# An antibody Fv against RnfG

The binder covers a surface of the electron transport complex protein RnfG (PVC group) where helix meets strand, with hydrophobic side chains in the middle and mostly acidic ones around the rim. All structures and outcomes here come from computation, not from experiment.

Target: MEKPKIVICIGSSCFSRGNTKNVEIAEKYLEENGYKDEVDVDLSGSLCQGHCAEGPIVVINDRIYTKVDTGLMLDLLRQALPPKEQKK

Starting design: VH: EVQLVQSGAEVKKPGDSLKISCKGSGYTFTDNNIGWVRQKPGKGLEWMGIINPHRSKTRYSPSSLGQVSISVDKSISTAYLQWSSLKASDTAMYYCARGGGKYSLFFIDRSYDYWGQGTLVTVSS VL: QSVLTQPPSVSAAPGQKVTISCSGSNSNIGLLDVSWYQQLPETAPKLLIYEDNKRASGIPDRFSGSKSGTSATLGITGLQTGDEADYYCGTFDTSLIAHVFGTGTKVTVL

Here is the predicted structure of the unmutated complex.
Amino acid sequence: MEKPKIVICIGSSCFSRGNTKNVEIAEKYLEENGYKDEVDVDLSGSLCQGHCAEGPIVVINDRIYTKVDTGLMLDLLRQALPPKEQKK
Amino acid sequence: EVQLVQSGAEVKKPGDSLKISCKGSGYTFTDNNIGWVRQKPGKGLEWMGIINPHRSKTRYSPSSLGQVSISVDKSISTAYLQWSSLKASDTAMYYCARGGGKYSLFFIDRSYDYWGQGTLVTVSS
Amino acid sequence: QSVLTQPPSVSAAPGQKVTISCSGSNSNIGLLDVSWYQQLPETAPKLLIYEDNKRASGIPDRFSGSKSGTSATLGITGLQTGDEADYYCGTFDTSLIAHVFGTGTKVTVL
């Protein structure tokens, strides 16, 4: 079974627009929901390729998402990596 | 009580292979990333790369990519730095260092809280 | 060129204060936490400061860190002969996608 993949743009513009917070949100989500061993993650400087106004850019399972604020980041994580069934 | 103990000094010739080691103790080895740092004679510290020992996932600096290999054997709590063909310019002190706090899967570890004693590698003809 | 630039040396008499600057950019210090390391002669580096201004365990409060914009500063008050060492800043750089260390500063106690 192939692991879900999350790639976060690390270009200076994406980080200044909020992807530093999105990295923190992703790390916290993966830890709290038990996904740290079930996901591949990466950082990429080439995702925005001169499209910095479309940042922050995040790629989840090869789908590109633009203008990813912290609320959208959390929603995308829940969609791709649902909270596990026996949470309580 | 956290310790990183490195293998002893090495004297090699250009073209030789080499694998140096860094054994962690006093903590759960897979809880932290391990970085490798080079210091050439009379020069400053240069970050080479990092490994997550649990998943054996690595990231290299641009200057180290394709030049060295970082690996682990978690059954003996040991990280390795390896060359297939040494150059004279590889003469340096090599440190392993533990990433502070919970490991980052993105390799954005905030600090290096414990360091090995260093392994001096001398490469000369 | 060096990503994080430090003065090559600073010096002061025992009991005095020194400061060490670390000049970076918006790809590193401007976005991410700074750490500081002490390397005593012929020894491995030791963590002094992490997360810009937090002292590592066992580090006396005469060592302090601060950050403003794209620059960070290590302060050492009450300078002692045992403080003679090389000092390095460190942080993550988003352009290199790598951790980087500063050029290093030698502290001499006069």
């Amino acid at each position: 079974m192939e692991k879900p993949k999350i790639v976060i743009c690390i270009g200076s513009s994406c980080f200044s627009r909020g992807n530093t917070k999105n990295v923190e949100i992703a790390e916290k989500y993966l830890e709290e929901n038990g996904y740290k061993d079930e996901v591949d993650v990466d950082l990429s400087g080439s995702l925005c390729q001169g499209h910095c106004a479309e940042g922050p850019i995040v790629v989840i399972n090869d789908r590109i998402y633009t203008k990813v604020d912290t609320g959208l980041m959390l929603d995308l994580l829940r969609q791709a990596l649902p909270p596990k069934e026996q949470k309580k | 009580e956290v310790q990183l103990v490195q293998s002893g000094a090495e004297v090699k010739k250009p073209g030789d292979s080499l694998k140096i080691s860094c054994k962690g103790s006093g903590y759960t080895f897979t809880d932290n990333n391990i970085g490798w740092v080079r210091q050439k004679p009379g020069k400053g510290l240069e970050w080479m790369g990092i490994i997550n020992p649990h998943r054996s996932k690595t990231r290299y600096s641009p200057s180290s990519l394709g030049q060295v290999s970082i690996s682990v054997d978690k059954s003996i709590s040991t990280a390795y730095l390896q060359w297939s063909s040494l150059k004279a310019s590889d003469t340096a002190m090599y440190y392993c260092a533990r990433g502070g706090g919970k490991y980052s899967l993105f390799f954005i570890d905030r600090s290096y809280d414990y360091w090995g004693q260093g392994t001096l590698v001398t490469v000369s003809s | 060129q060096s990503v994080l630039t430090q003065p090559p040396s600073v010096s002061a008499a025992p009991g005095q204060k020194v400061t060490i600057s670390c000049s970076g950019s918006n790809s590193n210090i401007g976005l991410l936490d700074v750490s500081w390391y002490q390397q005593l002669p012929e020894t491995a580096p030791k963590l002094l400061i992490y997360e810009d201004n937090k002292r590592a365990s066992g580090i006396p409060d005469r060592f302090s860190g601060s950050k403003s914009g794209t620059s960070a500063t290590l302060g050492i008050t009450g300078l002692q002969t045992g403080d003679e060492a090389d000092y390095y800043c460190g942080t993550f750089d988003t352009s290199l996608i790598a951790h980087v260390f500063g050029t290093g500063t030698k502290v001499t106690v006069l």

Numbering is sequential along each chain and follows no antibody scheme. Binder residues are marked VH or VL, and unmarked residues belong to the target. Each variant is built on the running best and compared with it.

## CDR-H2 and CDR-H3 against the helix and strand

For binding to the target, VH R55S/G99A/L105P is predicted to be beneficial, and it becomes the running best. In CDR-H3, VH L105 lies against target K36 and hydrogen-bonds to E27 through its backbone. Proline, which has no backbone NH, gives up that bond and rests on E27 and V41. VH S104 also loses its bond to E27, while VH Y103 settles onto E27, L30 and E31 of the helix.

In CDR-H2, VH R55S removes a salt bridge to D40 and bonds to the backbone of K36 and V39, but also takes a positive charge away from K3. VH position 99 makes no lasting contact before or after. A better-seated CDR-H3 may explain the gain, though no mutation is isolated.

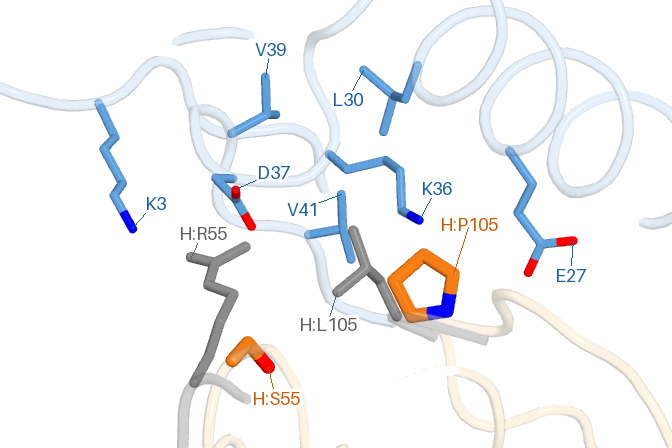
VH L105P and VH R55S near target K3, E27, K36 and V41, with old side chains gray, new ones orange and target residues blue. Dashes in these pictures mark polar contacts in a single prediction; only those that persist from model to model count as bonds in the text.

The binder bearing VH Y103M/F106Y and VL L31F is expected to stick far worse than the running best, and it cannot be placed reliably on the target. Before the change, VH F106 sits in a pocket formed by I8, V23, A26, E27, V41, D42 and L43, VH Y103 covers the helix, and VL L31 touches F15 and S16. A tyrosine hydroxyl may be costly to bury in this largely nonpolar pocket, but the other mutations could contribute.

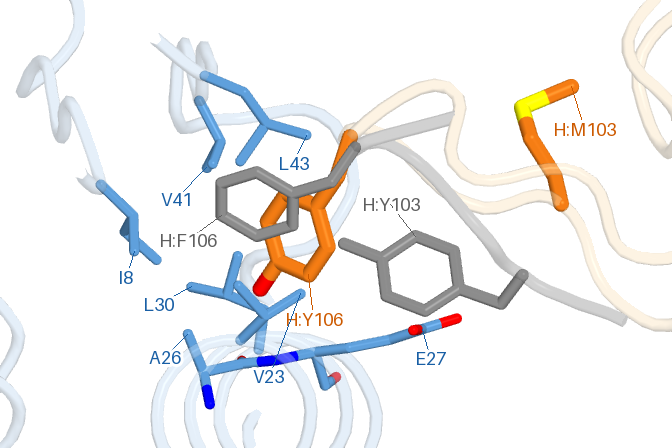
VH F106Y and VH Y103M with target I8, V23, E27, L30 and L43.

The VH H54S/R110K variant's affinity is estimated to be higher than that of the running best, so both mutations are carried forward. Serine in CDR-H2 keeps the histidine's hydrogen bond to target D37 without its packing, and lysine in CDR-H3 keeps the arginine's salt bridge to E24. The contacts do not explain the improvement.

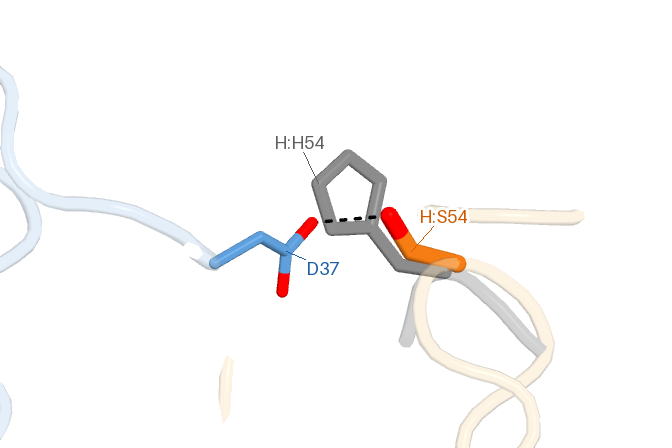
VH H54S beside target D37.

For VH Y103F/F106W with VL I97K, the predicted effect on binding is unfavorable. VH F103 touches the same residues as the tyrosine. Tryptophan in the pocket reaches I6 and L30 and bonds to the D42 backbone, but leaves V23. In CDR-L3, VL K97 stays on I10 and trades packing against L43 for a bond to its backbone. The salt bridge from VH R59 to D42 disappears, as do the contacts of VH I108 with V23 and VL F92 with I10, suggesting that the new side chains displace their neighbours.

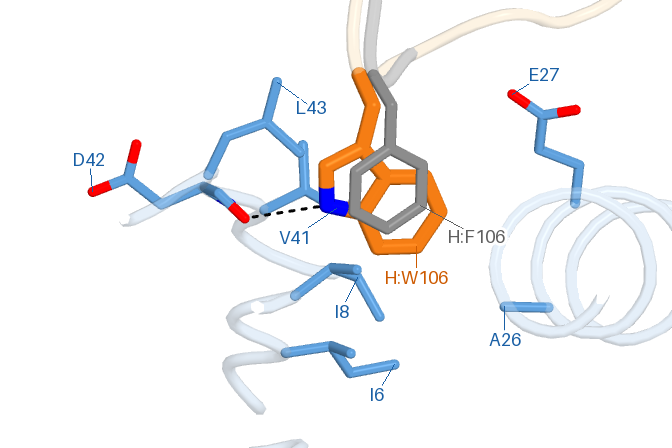
VH F106W among target I6, I8, A26, D42 and L43.

VH P105L with VL T94V is computed to be very harmful to binding. The restored leucine regains its backbone bond to E27 and lies against L30 and K36, both of which VH Y103 loses. VH S54 also loses its bond to D37. In CDR-L3, valine keeps the threonine's contact with F15 but shifts from I10 to S12. Leucine may compete with VH Y103 for the same surface, though the valine's share is unknown.

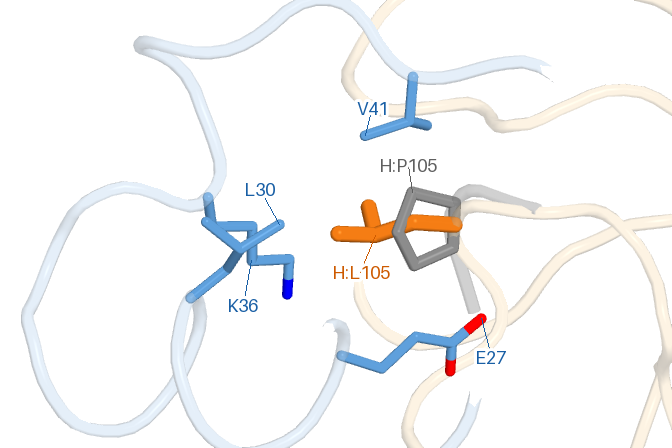
VH P105L with target E27, L30, K36 and V41.

With VH S54R/S55H/Y103Q/F106N, the binder is predicted to hold the target far less well than the running best, and no dependable binding geometry emerges. Both CDR-H2 serines near D37 become bulkier, and two CDR-H3 aromatics become polar amides. Loss of nonpolar cover over the helix and pocket is a plausible cause.

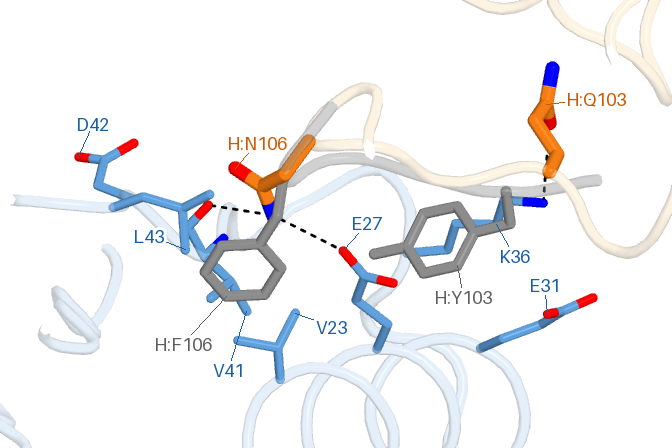
VH F106N and VH Y103Q with target V23, E27, E31, K36 and L43.

## The VL loops and the neighbouring VH contacts

For VH R59Q with VL S27K/L32F/I97F, estimated affinity is far below that of the running best. Glutamine in CDR-H2 cannot replace the arginine's salt bridge to D42. VL F97 keeps I10 but moves from hydrophobic L43 to S44 and G45, and VL F92 loses I10. In CDR-L1, VL K27 loses the serine's faint contact with S12, while VL F32 leans more firmly on F15. The losses at D42 and L43 probably outweigh that added packing.

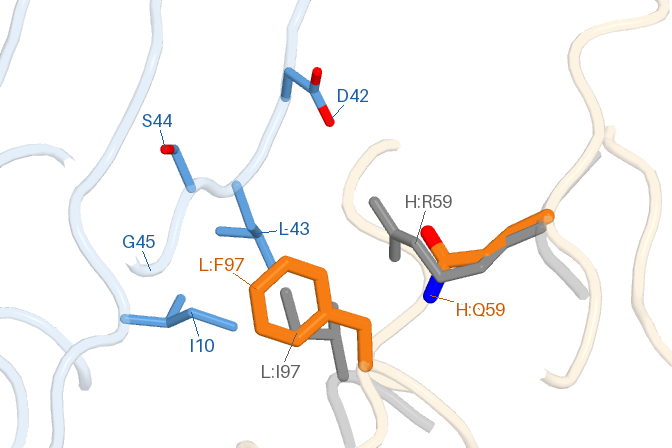
VL I97F and VH R59Q with target I10, D42, L43, S44 and G45.

VH I108L with VL L31G/A56P has essentially no predicted effect on binding, and the running best stands. In CDR-H3, leucine keeps the isoleucine's contact with V23 and exchanges F15 and L43 for T20. VL G31 gives up S16 and only grazes F15, while VL position 56 in CDR-L2 has no lasting contact either way. The VL L31 side chain appears dispensable here.

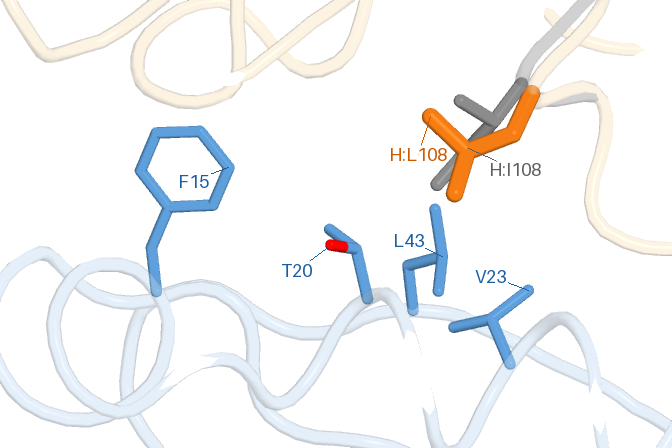
VH I108L with target F15, T20, V23 and L43.

For binding, VH P105A with VL I97F is modelled as strongly harmful. Alanine restores the backbone bond to E27 but lacks the proline's packing on E27 and V41, and VH Y103 lifts off E27 and L30. VL F97 again leaves L43 for S44, and VL F92 again loses I10. Either mutation could be responsible, since each costs nonpolar contact.

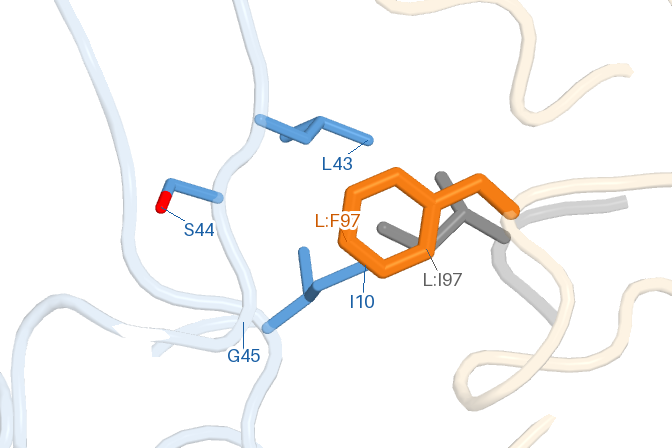
VL I97F with target I10, L43, S44 and G45.

The binder bearing VH S55T and VL T94V is expected to stick about as well as the running best, and neither mutation is kept. VH T55 makes fuller contact with D37 than serine does. Valine, similar in shape to threonine, preserves the contacts of VL position 94 with I10 and F15. The salt bridge from VH K110 to E24 is lost with no evident net cost.

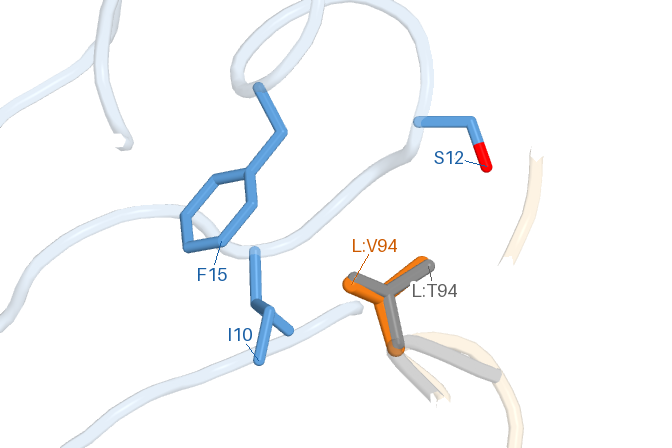
VL T94V with target I10, S12 and F15.

The affinity of VH P105L with VL L31G is estimated to be lower than that of the running best. Leucine again bonds to E27 through its backbone and occupies L30, which VH Y103 loses. VL G31 leaves S16, and contacts of VH I108 with F15 and VL F92 with I10 also go. Because the glycine is tolerated in an earlier combination, losing the proline is the likelier cause.

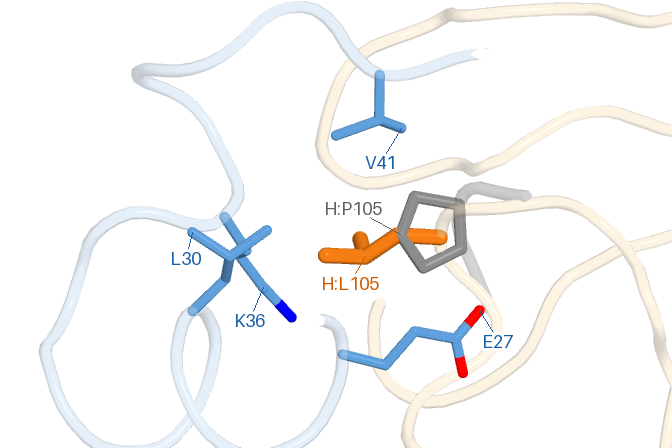
VH P105L beside target E27, L30, K36 and V41.

## The central pocket and its flanks

For VH S54N/K57H/F106Y, the computed effect on binding is highly unfavorable, and the complex has no trustworthy arrangement. The mutations alter the CDR-H2 residues that bond to D37 and the V41 backbone, and again add a hydroxyl to the pocket residue. Both variants with VH Y106 behave this way, which casts suspicion on tyrosine without isolating it.

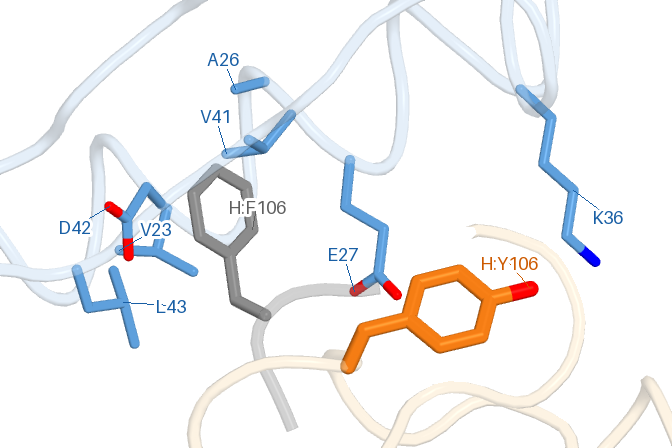
VH F106Y with target V23, A26, E27, V41 and L43.

VH I108L with VL S27G/L31G/H99W is predicted to benefit binding and becomes the running best. VH L108 again lies on T20 and V23, and both CDR-L1 glycines only brush F15. VL position 99 in CDR-L3 has no stable target contact as histidine or tryptophan, yet VL F92 gains L43 and VL I97 gains S44.

The earlier variant containing VH I108L and VL L31G is about neutral, which points to VL S27G, VL H99W or the absence of VL A56P. One possibility is that tryptophan braces CDR-L3 from within the Fv.

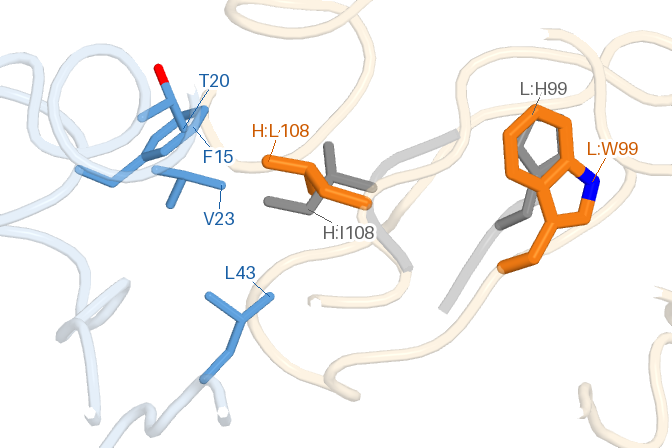
VH I108L and VL H99W with target F15, T20, V23 and L43.

Carrying VH Y103G/F106W/L108R, the binder is expected to stick far worse than the running best, and its position on the target is unresolved. Glycine removes the ring covering E27, L30, E31 and K36, tryptophan enlarges the pocket residue, and arginine puts a charge where leucine meets T20 and V23. Any of these could unseat CDR-H3.

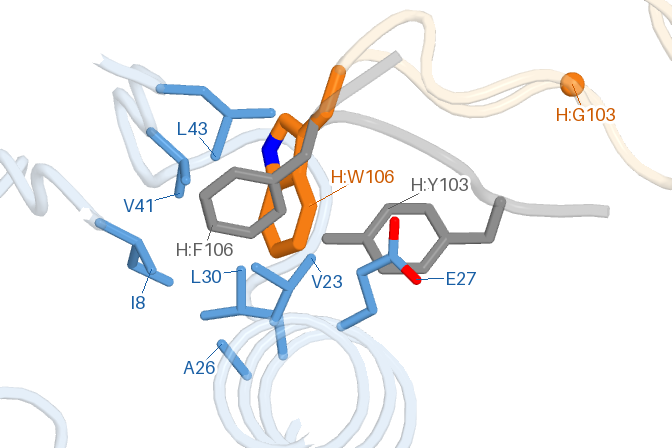
VH F106W and VH Y103G with target I8, V23, E27, L30 and V41.

The variant with VH S54K and VL T94V has an estimated affinity far below that of the running best. Lysine replaces the serine's hydrogen bond to D37 with a salt bridge, and valine keeps I10 and F15. However, VH Y103 leaves E27, L30 and E31 and bonds to K36 and D37 instead. As VL T94V is tolerated alongside VH S55T, the long lysine may be what draws the tyrosine off the helix.

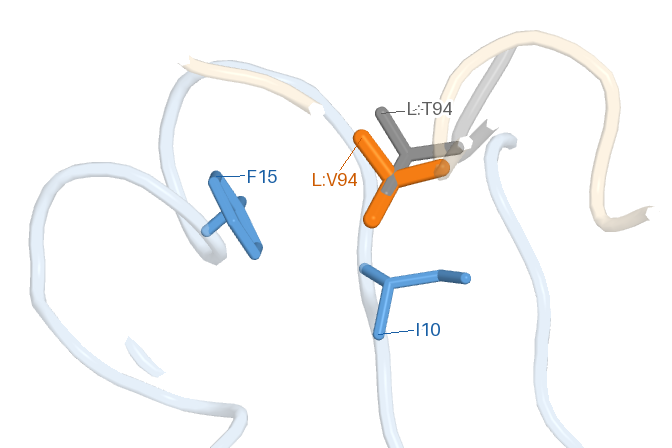
VL T94V beside target I10 and F15.

For VH R59F/F106R, the predicted effect is strongly unfavorable, with no reliable placement of the binder. Phenylalanine removes the charge that pairs with D42, while arginine brings one to the pocket lined by I8, V23, V41 and L43. Both look chemically mismatched to their sites.

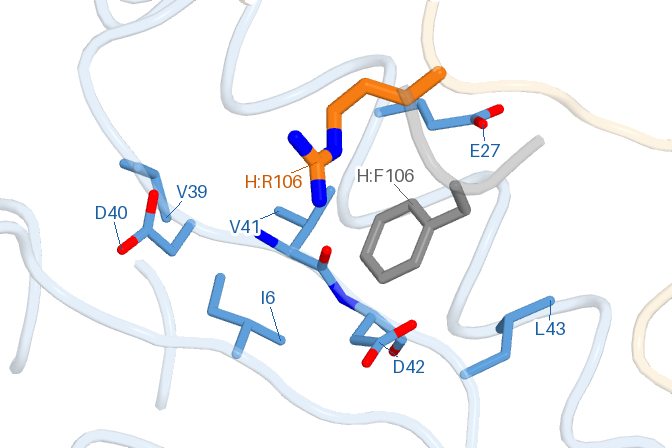
VH F106R, with the variant laid onto the earlier design's pose, near target I6, E27, V41, D42 and L43.

For binding to the target, VH S55I with VL L32G is computed to be harmful. Isoleucine presses on D37, which serine only skims, while glycine removes the CDR-L1 side chain resting on F15. VL I97 also loses L43 and S44. Weakened VL packing is a reasonable explanation, though the mutations are not separated.

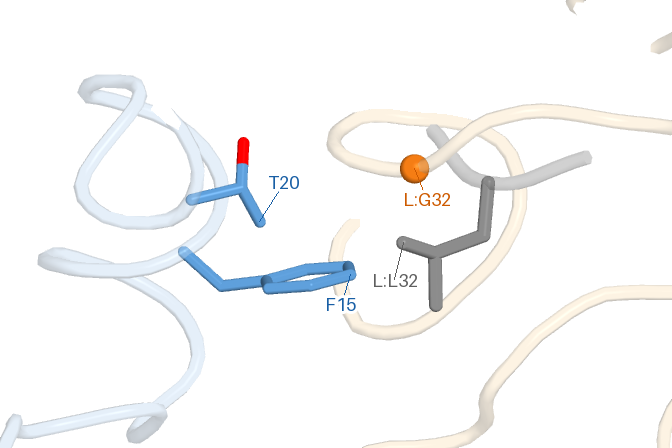
VL L32G with target F15 and T20.

## The interface as a whole

The overall best design carries VH H54S/R55S/G99A/L105P/I108L/R110K and VL S27G/L31G/H99W. It is predicted to bind far better than the starting design, and its interface is modelled with confidence.

Final design: VH: EVQLVQSGAEVKKPGDSLKISCKGSGYTFTDNNIGWVRQKPGKGLEWMGIINPSSSKTRYSPSSLGQVSISVDKSISTAYLQWSSLKASDTAMYYCARAGGKYSPFFLDKSYDYWGQGTLVTVSS VL: QSVLTQPPSVSAAPGQKVTISCSGSNGNIGGLDVSWYQQLPETAPKLLIYEDNKRASGIPDRFSGSKSGTSATLGITGLQTGDEADYYCGTFDTSLIAWVFGTGTKVTVL

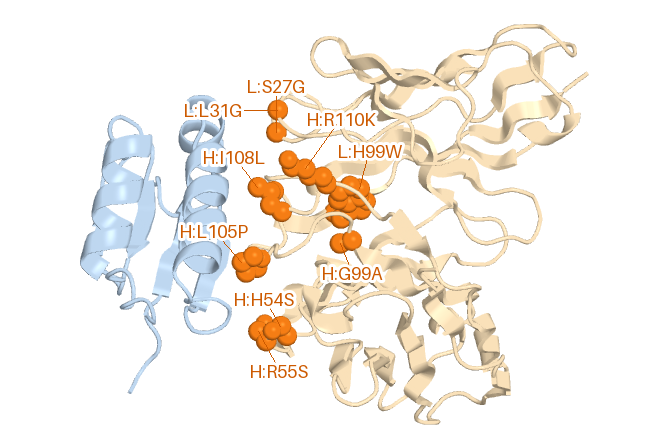
The whole final complex, with the target pale blue, the binder pale orange and side chains that differ from the start as orange spheres.

The predictions favor a nonpolar centre supplied by CDR-H3: phenylalanine at VH 106 in the pocket, an aromatic ring at VH 103 along the helix, proline at VH 105, and leucine or isoleucine at VH 108 against V23. Beside it, VL L32, VL F92, VL T94 and a branched aliphatic residue at VL 97 cover the patch formed by I10, F15 and L43. At the rim, they favor a small hydrogen-bonding residue at VH 54 for D37, VH K57 for the V41 backbone, and the positive charge of VH R59 for D42.

The mutations all come in combinations, so preferences at single positions are inferences. With that limit, the predictions argue against larger, polar or charged replacements for VH F106, loss of VH P105, long basic residues at VH 54, and phenylalanine or lysine at VL 97. They also disfavor gaining a hydrogen bond or salt bridge at the cost of VH Y103's packing on the helix.